# Reshaping a minibinder against a Spirosomataceae glyoxalase

The surface this binder covers on a Spirosomataceae glyoxalase is mostly helical, mixing charged and polar side chains with a few hydrophobic ones, and it runs into the loop at the chain's end. The 79-residue minibinder meets it mainly through its second and third helices.

Target sequence: MEAIISPAEYFQNEVLRPILKSQNELLIAMFRHQISKRKTNFDNFSPEDQFIYIEQTIRKDLNFRSLLLGTIVGRLTHQQYDAYSLQEEELNRRTINMLIQRLQSQLVKRK

Starting binder: MKTIREQVEDLIREHFEGSGDREFYLDQIEDFEDDPEALANFATALRIQVKRNDPDDPNAAELFALADEIERIAEEELQ

All structures and outcomes here come from computation, not laboratory measurement. Each variant makes replacements in the binder and is compared with the running best.

## Glu23 to Gly

Glu23, in helix 2, has no consistent contact with the target. What happens without its side chain?

Result: The variant is a better predicted binder and becomes the running best. Gly23 grazes the target's Arg17, while the binder's Asp27 gains contact with Arg17 and its Phe24 with the target's Met98. Removing the side chain may let the helix settle closer.

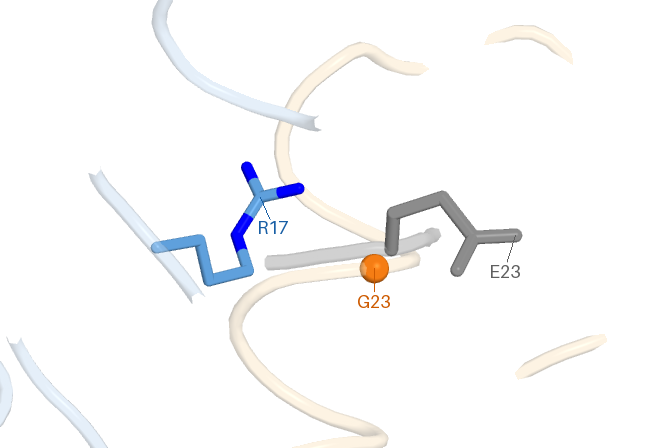
Glu23 to Gly near target Arg17, with the old side chain gray, the new one orange and target residues blue. Each close-up shows one of several predicted models, with close polar atoms joined by dashes; the text counts only contacts that most of the models share.

## Glu30 to Tyr and Ala45 to Leu

Glu30, in helix 2, forms a salt bridge with the target's Lys21. Ala45, in helix 3, brushes target Phe51, Gln104 and Ser105. How do larger residues fare?

Result: The pair is predicted to be highly damaging, leaving no reliable binding arrangement. Lost charge pairing or crowding by leucine could be responsible.

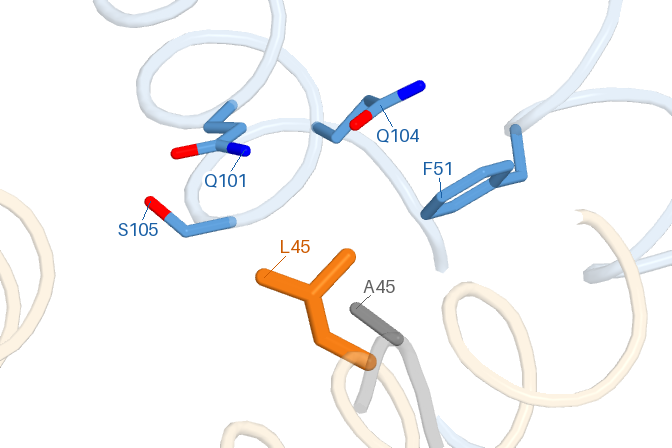
Ala45 to Leu with target Phe51, Gln101, Gln104 and Ser105.

## Tyr25 to Phe and Gln28 to Glu

In helix 2, Tyr25 makes no regular target contact, while Gln28 rests against target Arg102 and hydrogen-bonds to Ser105. What follows from dropping a hydroxyl and adding a charge?

Result: The modelled interaction gets much weaker, and the binder's placement becomes uncertain. Burying a carboxylate at position 28 may be costly, but the replacements cannot be separated.

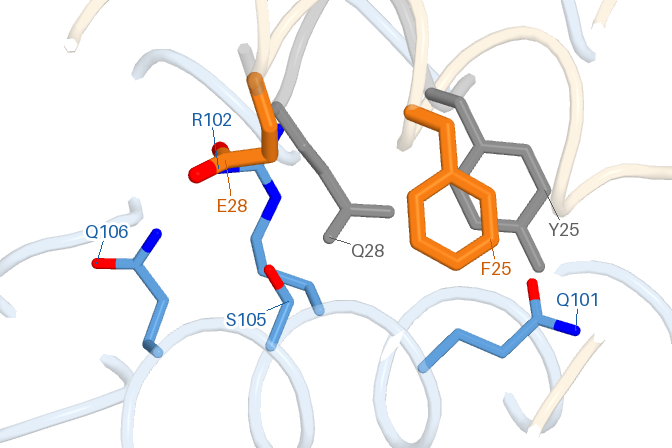
Gln28 to Glu and Tyr25 to Phe with target Gln101, Arg102, Ser105 and Gln106.

## Arg52 to Tyr

Arg52, in helix 3, lies against target Phe51 and Ile52 and pairs with Glu55. Can a ring do its job?

Result: Tyrosine is predicted to be strongly deleterious, with no dependable complex. Arginine offers a flexible stem and a positive tip, and tyrosine probably mimics neither well.

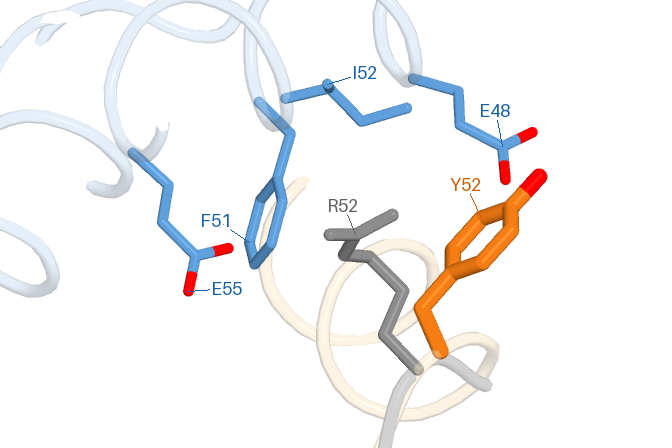
Arg52 to Tyr with target Glu48, Phe51, Ile52 and Glu55.

## Phe32 to Leu

Phe32, in helix 2, only skims target Ser105 and Gln106. Does its size matter?

Result: This is a poorer predicted binder, without a well-defined position on the target. Such light contacts hardly explain it; the ring may also support the binder's own fold.

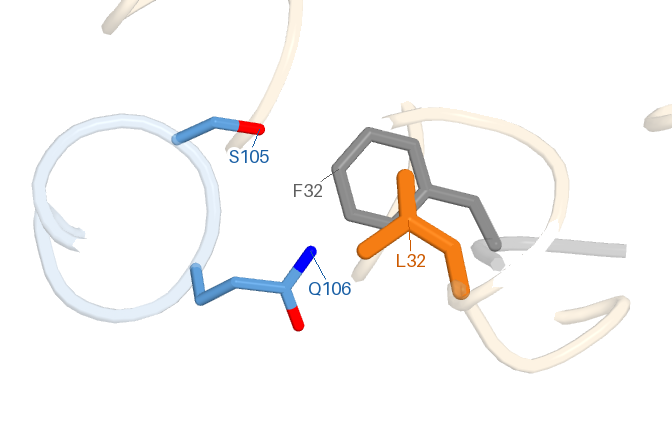
Phe32 to Leu beside target Ser105 and Gln106.

## Lys51 to Gly and Arg52 to Phe

In helix 3, Lys51 forms a salt bridge with target Glu48, and Arg52 meets target Phe51, Ile52 and Glu55. What if both become uncharged?

Result: The modelled interaction weakens sharply, and no clear docking emerges. Both salt bridges become impossible and glycine may loosen the helix, though each replacement's share is unknown.

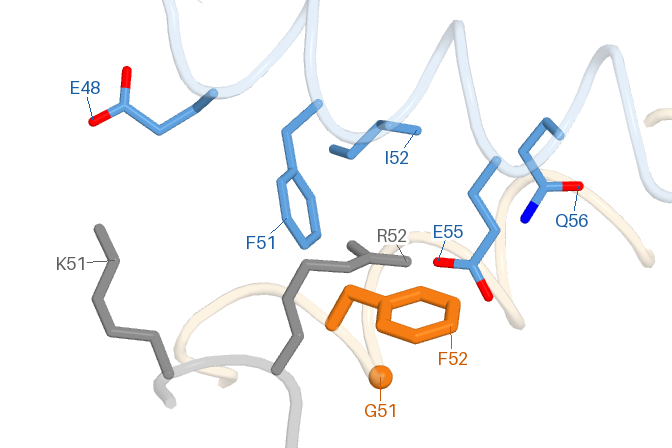
Lys51 to Gly and Arg52 to Phe with target Glu48, Phe51, Ile52 and Glu55.

## Gly20 to Lys

Gly20, in the loop before helix 2, lightly touches target Glu9, Asn13 and Arg17. How does a long, positive side chain behave here?

Result: Lysine is predicted to be damaging, and the complex is poorly defined. The loop may need glycine's small size or backbone freedom.

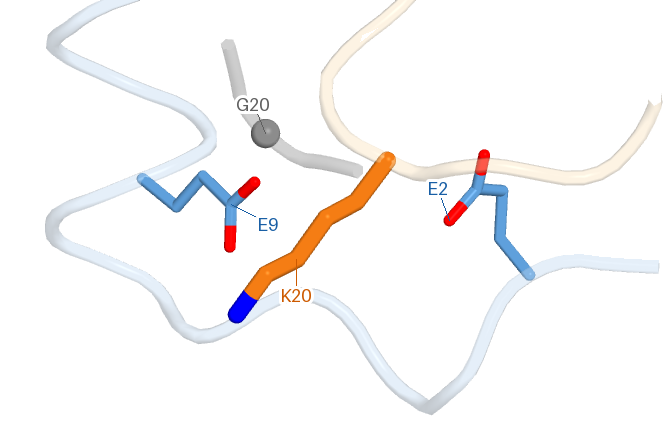
Gly20 to Lys with target Glu2 and Glu9.

## Asp27 to Glu

Asp27, in helix 2, sits against the target's Arg17. What does the same charge do with a longer reach?

Result: The variant is a far poorer predicted binder and cannot be placed reliably. Since the charge is unchanged, side-chain length or shape likely matters.

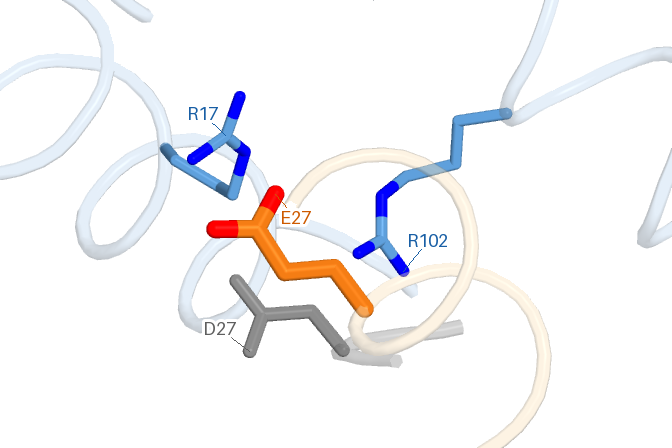
Asp27 to Glu with target Arg17 and Arg102.

## Asp27 to Tyr

Aromatic rings can stack against arginine. Could one take over Asp27's contact with target Arg17?

Result: This replacement is predicted to be severely deleterious, again without a trustworthy arrangement. Glutamate and tyrosine are both larger than aspartate, suggesting a tight space.

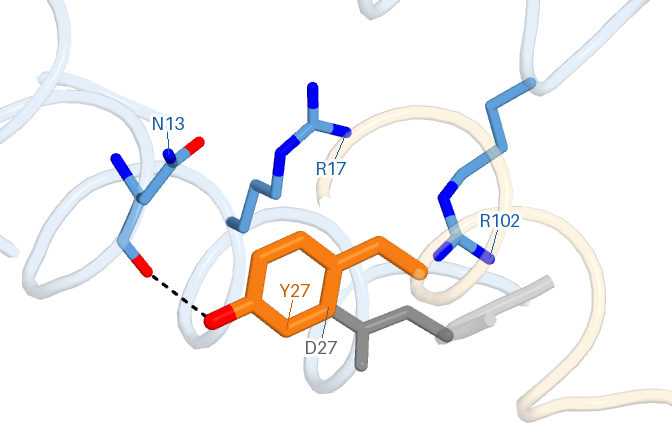
Asp27 to Tyr with target Asn13, Arg17 and Arg102.

## Pro36 to Ala

Pro36, in helix 3, has no lasting contact with the target. Does exchanging it make a difference?

Result: The modelled interaction gets much stronger, giving a new running best. Ala36 also stays clear of the target, but the binder's Asp27 gains a backbone hydrogen bond with target Lys21, and its Asp31 a salt bridge to the same lysine. The binder's Arg52 loses its bridge to target Glu55. The effect appears indirect: releasing proline's backbone constraint may let the helices adjust.

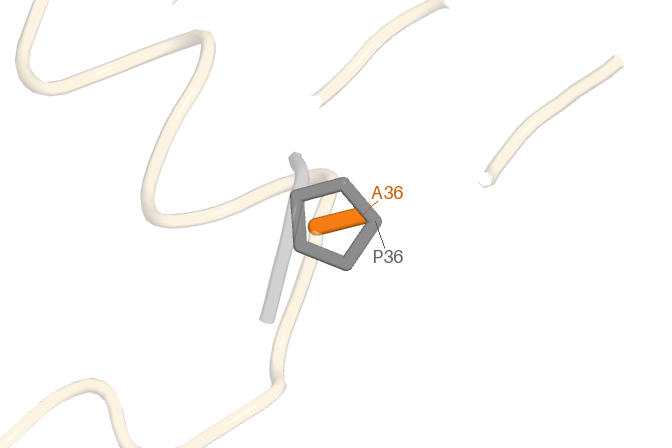
Pro36 to Ala, with no target residue close enough to draw.

## Phe24 to Met and Gln49 to Tyr

Phe24, in helix 2, nestles against target Arg17, Met98 and Gln101. Gln49, in helix 3, touches target Phe51 and hydrogen-bonds to Gln101. How do methionine and tyrosine compare?

Result: The pair is predicted to be tolerated, with little change, and is not carried forward. Met24 retains only the Gln101 contact; Tyr49 keeps Phe51 but loses the hydrogen bond. The contacts do not explain why these losses cost so little.

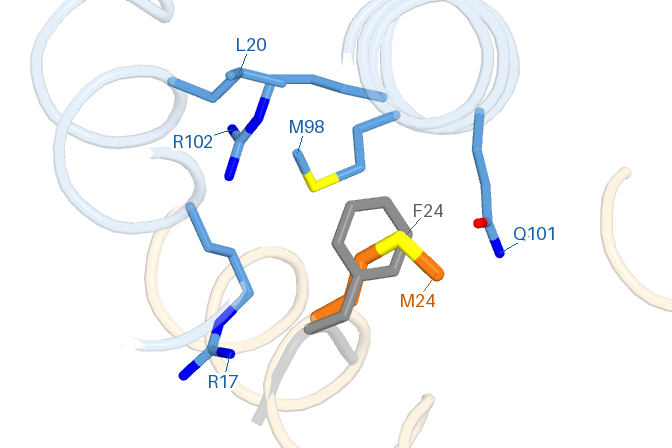
Phe24 to Met with target Arg17, Leu20, Met98, Gln101 and Arg102.

## Glu9 to Arg and Asn41 to Ala

Glu9, in helix 1, makes no persistent target contact. Asn41, in helix 3, leans on target Lys109 and hydrogen-bonds to the backbone of Arg110. What do a charge reversal and a shorter side chain bring?

Result: Predicted binding is far poorer, with no settled placement. Alanine cannot make that side-chain hydrogen bond, a plausible cause, though the charge reversal may contribute.

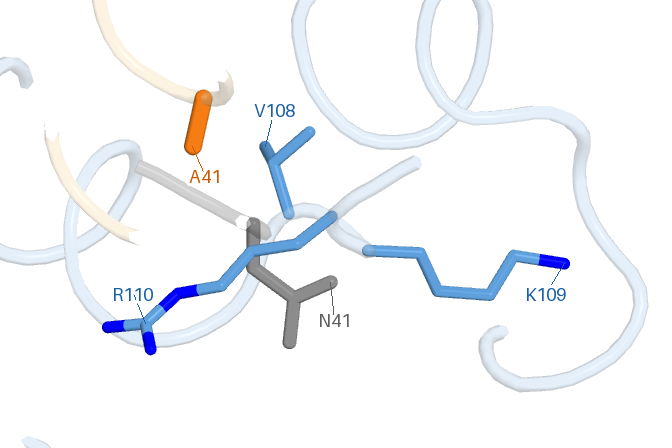
Asn41 to Ala with target Val108, Lys109 and Arg110.

## Arg52 to Tyr, revisited

In the running best, Arg52 touches target Phe51 and Ile52 without pairing with Glu55. How does tyrosine fare in this setting?

Result: It is again predicted to be very damaging, and the docking is unreliable. The salt bridge therefore seems an incomplete explanation; a rigid ring may simply fit badly here.

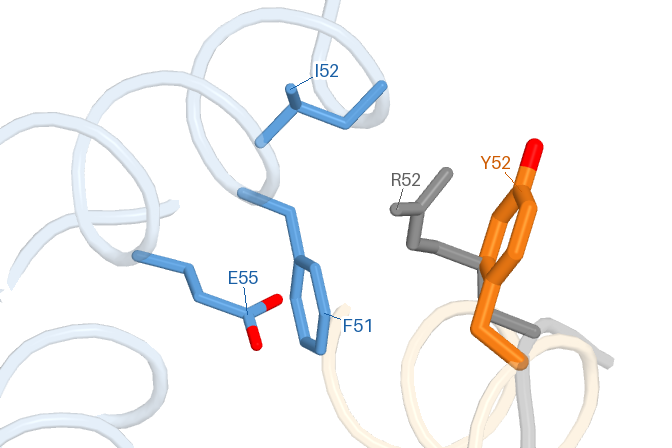
Arg52 to Tyr with target Phe51, Ile52 and Glu55.

## Thr44 to Ser

Thr44, in helix 3, presses against target Arg110. What is its methyl group worth?

Result: Serine makes a much poorer predicted binder, with no convincing complex. It keeps the hydroxyl, so threonine's branched shape probably provides a snug fit.

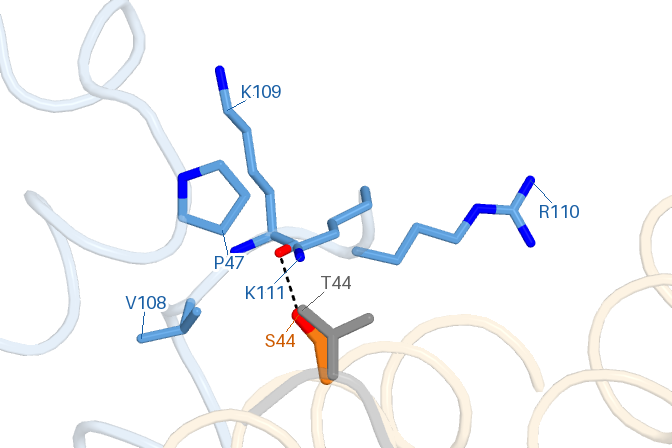
Thr44 to Ser with target Pro47, Val108, Lys109 and Arg110.

## Gln28 to Ile and Glu75 to Asp

Gln28 contacts target Arg102 and hydrogen-bonds to Ser105, while Glu75, in helix 4, forms a salt bridge with target Arg110. What happens with a hydrophobic residue and a shorter acid?

Result: The combination is predicted to be advantageous and becomes the running best. Ile28 fits against both Arg102 and Ser105, and Asp75 preserves the bridge. Nonpolar contact may outweigh the lost hydrogen bond, but neither replacement is tested alone.

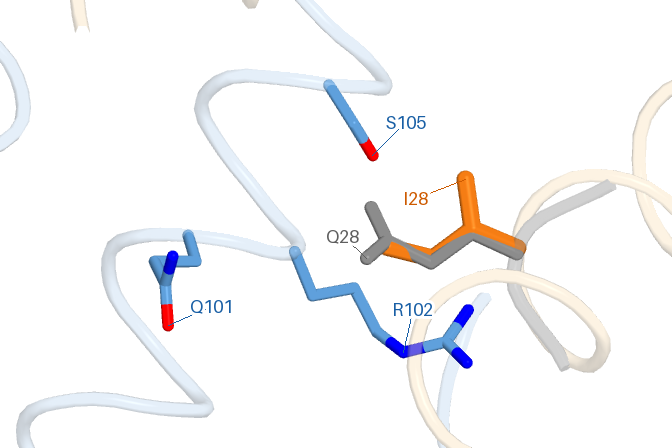
Gln28 to Ile with target Gln101, Arg102 and Ser105.

## Ile28 to Asn and Gln49 to Met

Ile28 covers target Arg102 and Ser105; Gln49 touches target Phe51 and hydrogen-bonds to Gln101. What if the first turns polar and the second nonpolar?

Result: The modelled interaction gets weaker, so both replacements are dropped. Asn28 trades isoleucine's contacts for a hydrogen bond to target Gln106, and Met49 keeps only Phe51. The binder's Asp31 gains contact with target Asn24, while its Phe24 loses target Arg17, Met98 and Arg102. Helix 2 may have shifted, though either replacement could be the cause.

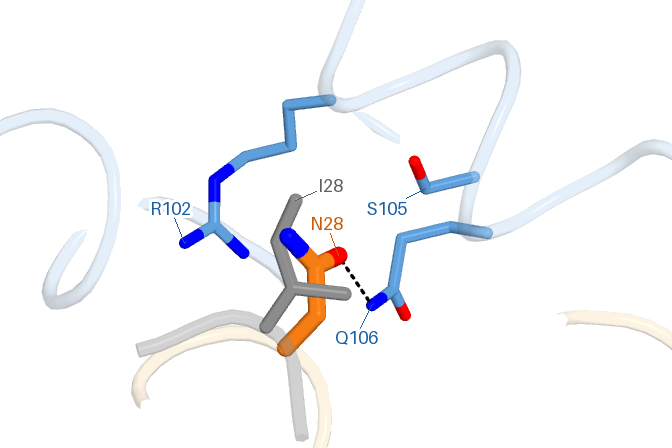
Ile28 to Asn with target Arg102, Ser105 and Gln106.

## Ala65 to Arg

Ala65, in helix 4, has no stable target contact. Does a positive charge here change anything?

Result: Arginine is predicted to be neutral and is not kept. It makes no steady contact either, which probably explains the indifference.

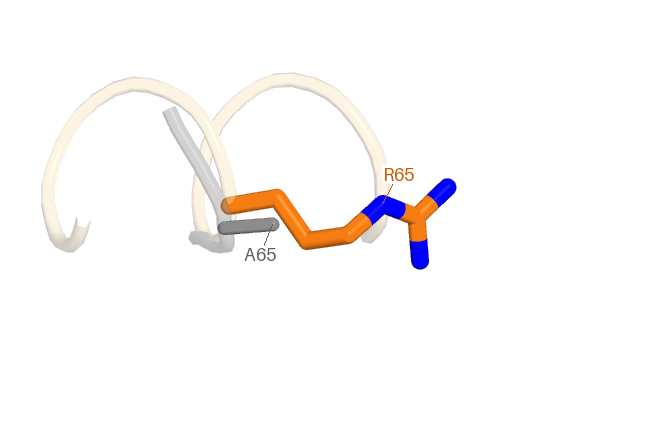
Ala65 to Arg, with no target residue near enough to show.

## The final design

The overall best carries Glu23 to Gly, Gln28 to Ile, Pro36 to Ala and Glu75 to Asp. It is a far better predicted binder than the start, with a confidently modelled interface.

Final binder: MKTIREQVEDLIREHFEGSGDRGFYLDIIEDFEDDAEALANFATALRIQVKRNDPDDPNAAELFALADEIERIADEELQ

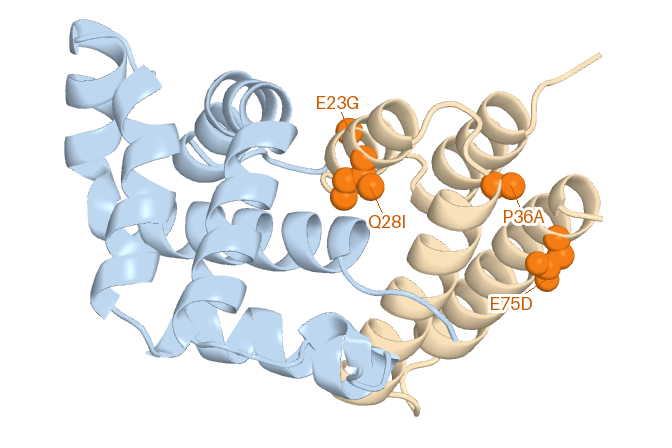
The final complex, with the target pale blue, the binder pale orange and side chains that differ from the start as orange spheres.

## What this target wants

Along helix 2, the predictions favor acids facing the target's positive residues: binder Asp27 with Arg17, Glu30 with Lys21, and Asp31 with Lys21 and Arg102. Nonpolar binder residues complete this face, with Phe24 near target Met98, Ile28 against Arg102 and Ser105, and Phe32 beside Gln106. Glycine is favored at binder positions 20 and 23, and alanine over proline at 36.

On helix 3, binder Ile48, Gln49 and the flexible Arg52 gather around target Phe51. The target's terminal loop is held by the binder's small Ala45, branched Thr44 and hydrogen-bonding Asn41, while Glu71 and Asp75 on helix 4 pair with target Arg110.

The predictions argue against enlarging binder Gly20 or Asp27, trimming Phe32 or Thr44, and placing a ring at 52. More tentatively, since they come only in pairs, they disfavor Glu or Asn at 28, Tyr at 30, Ala at 41, Leu at 45 and Gly at 51.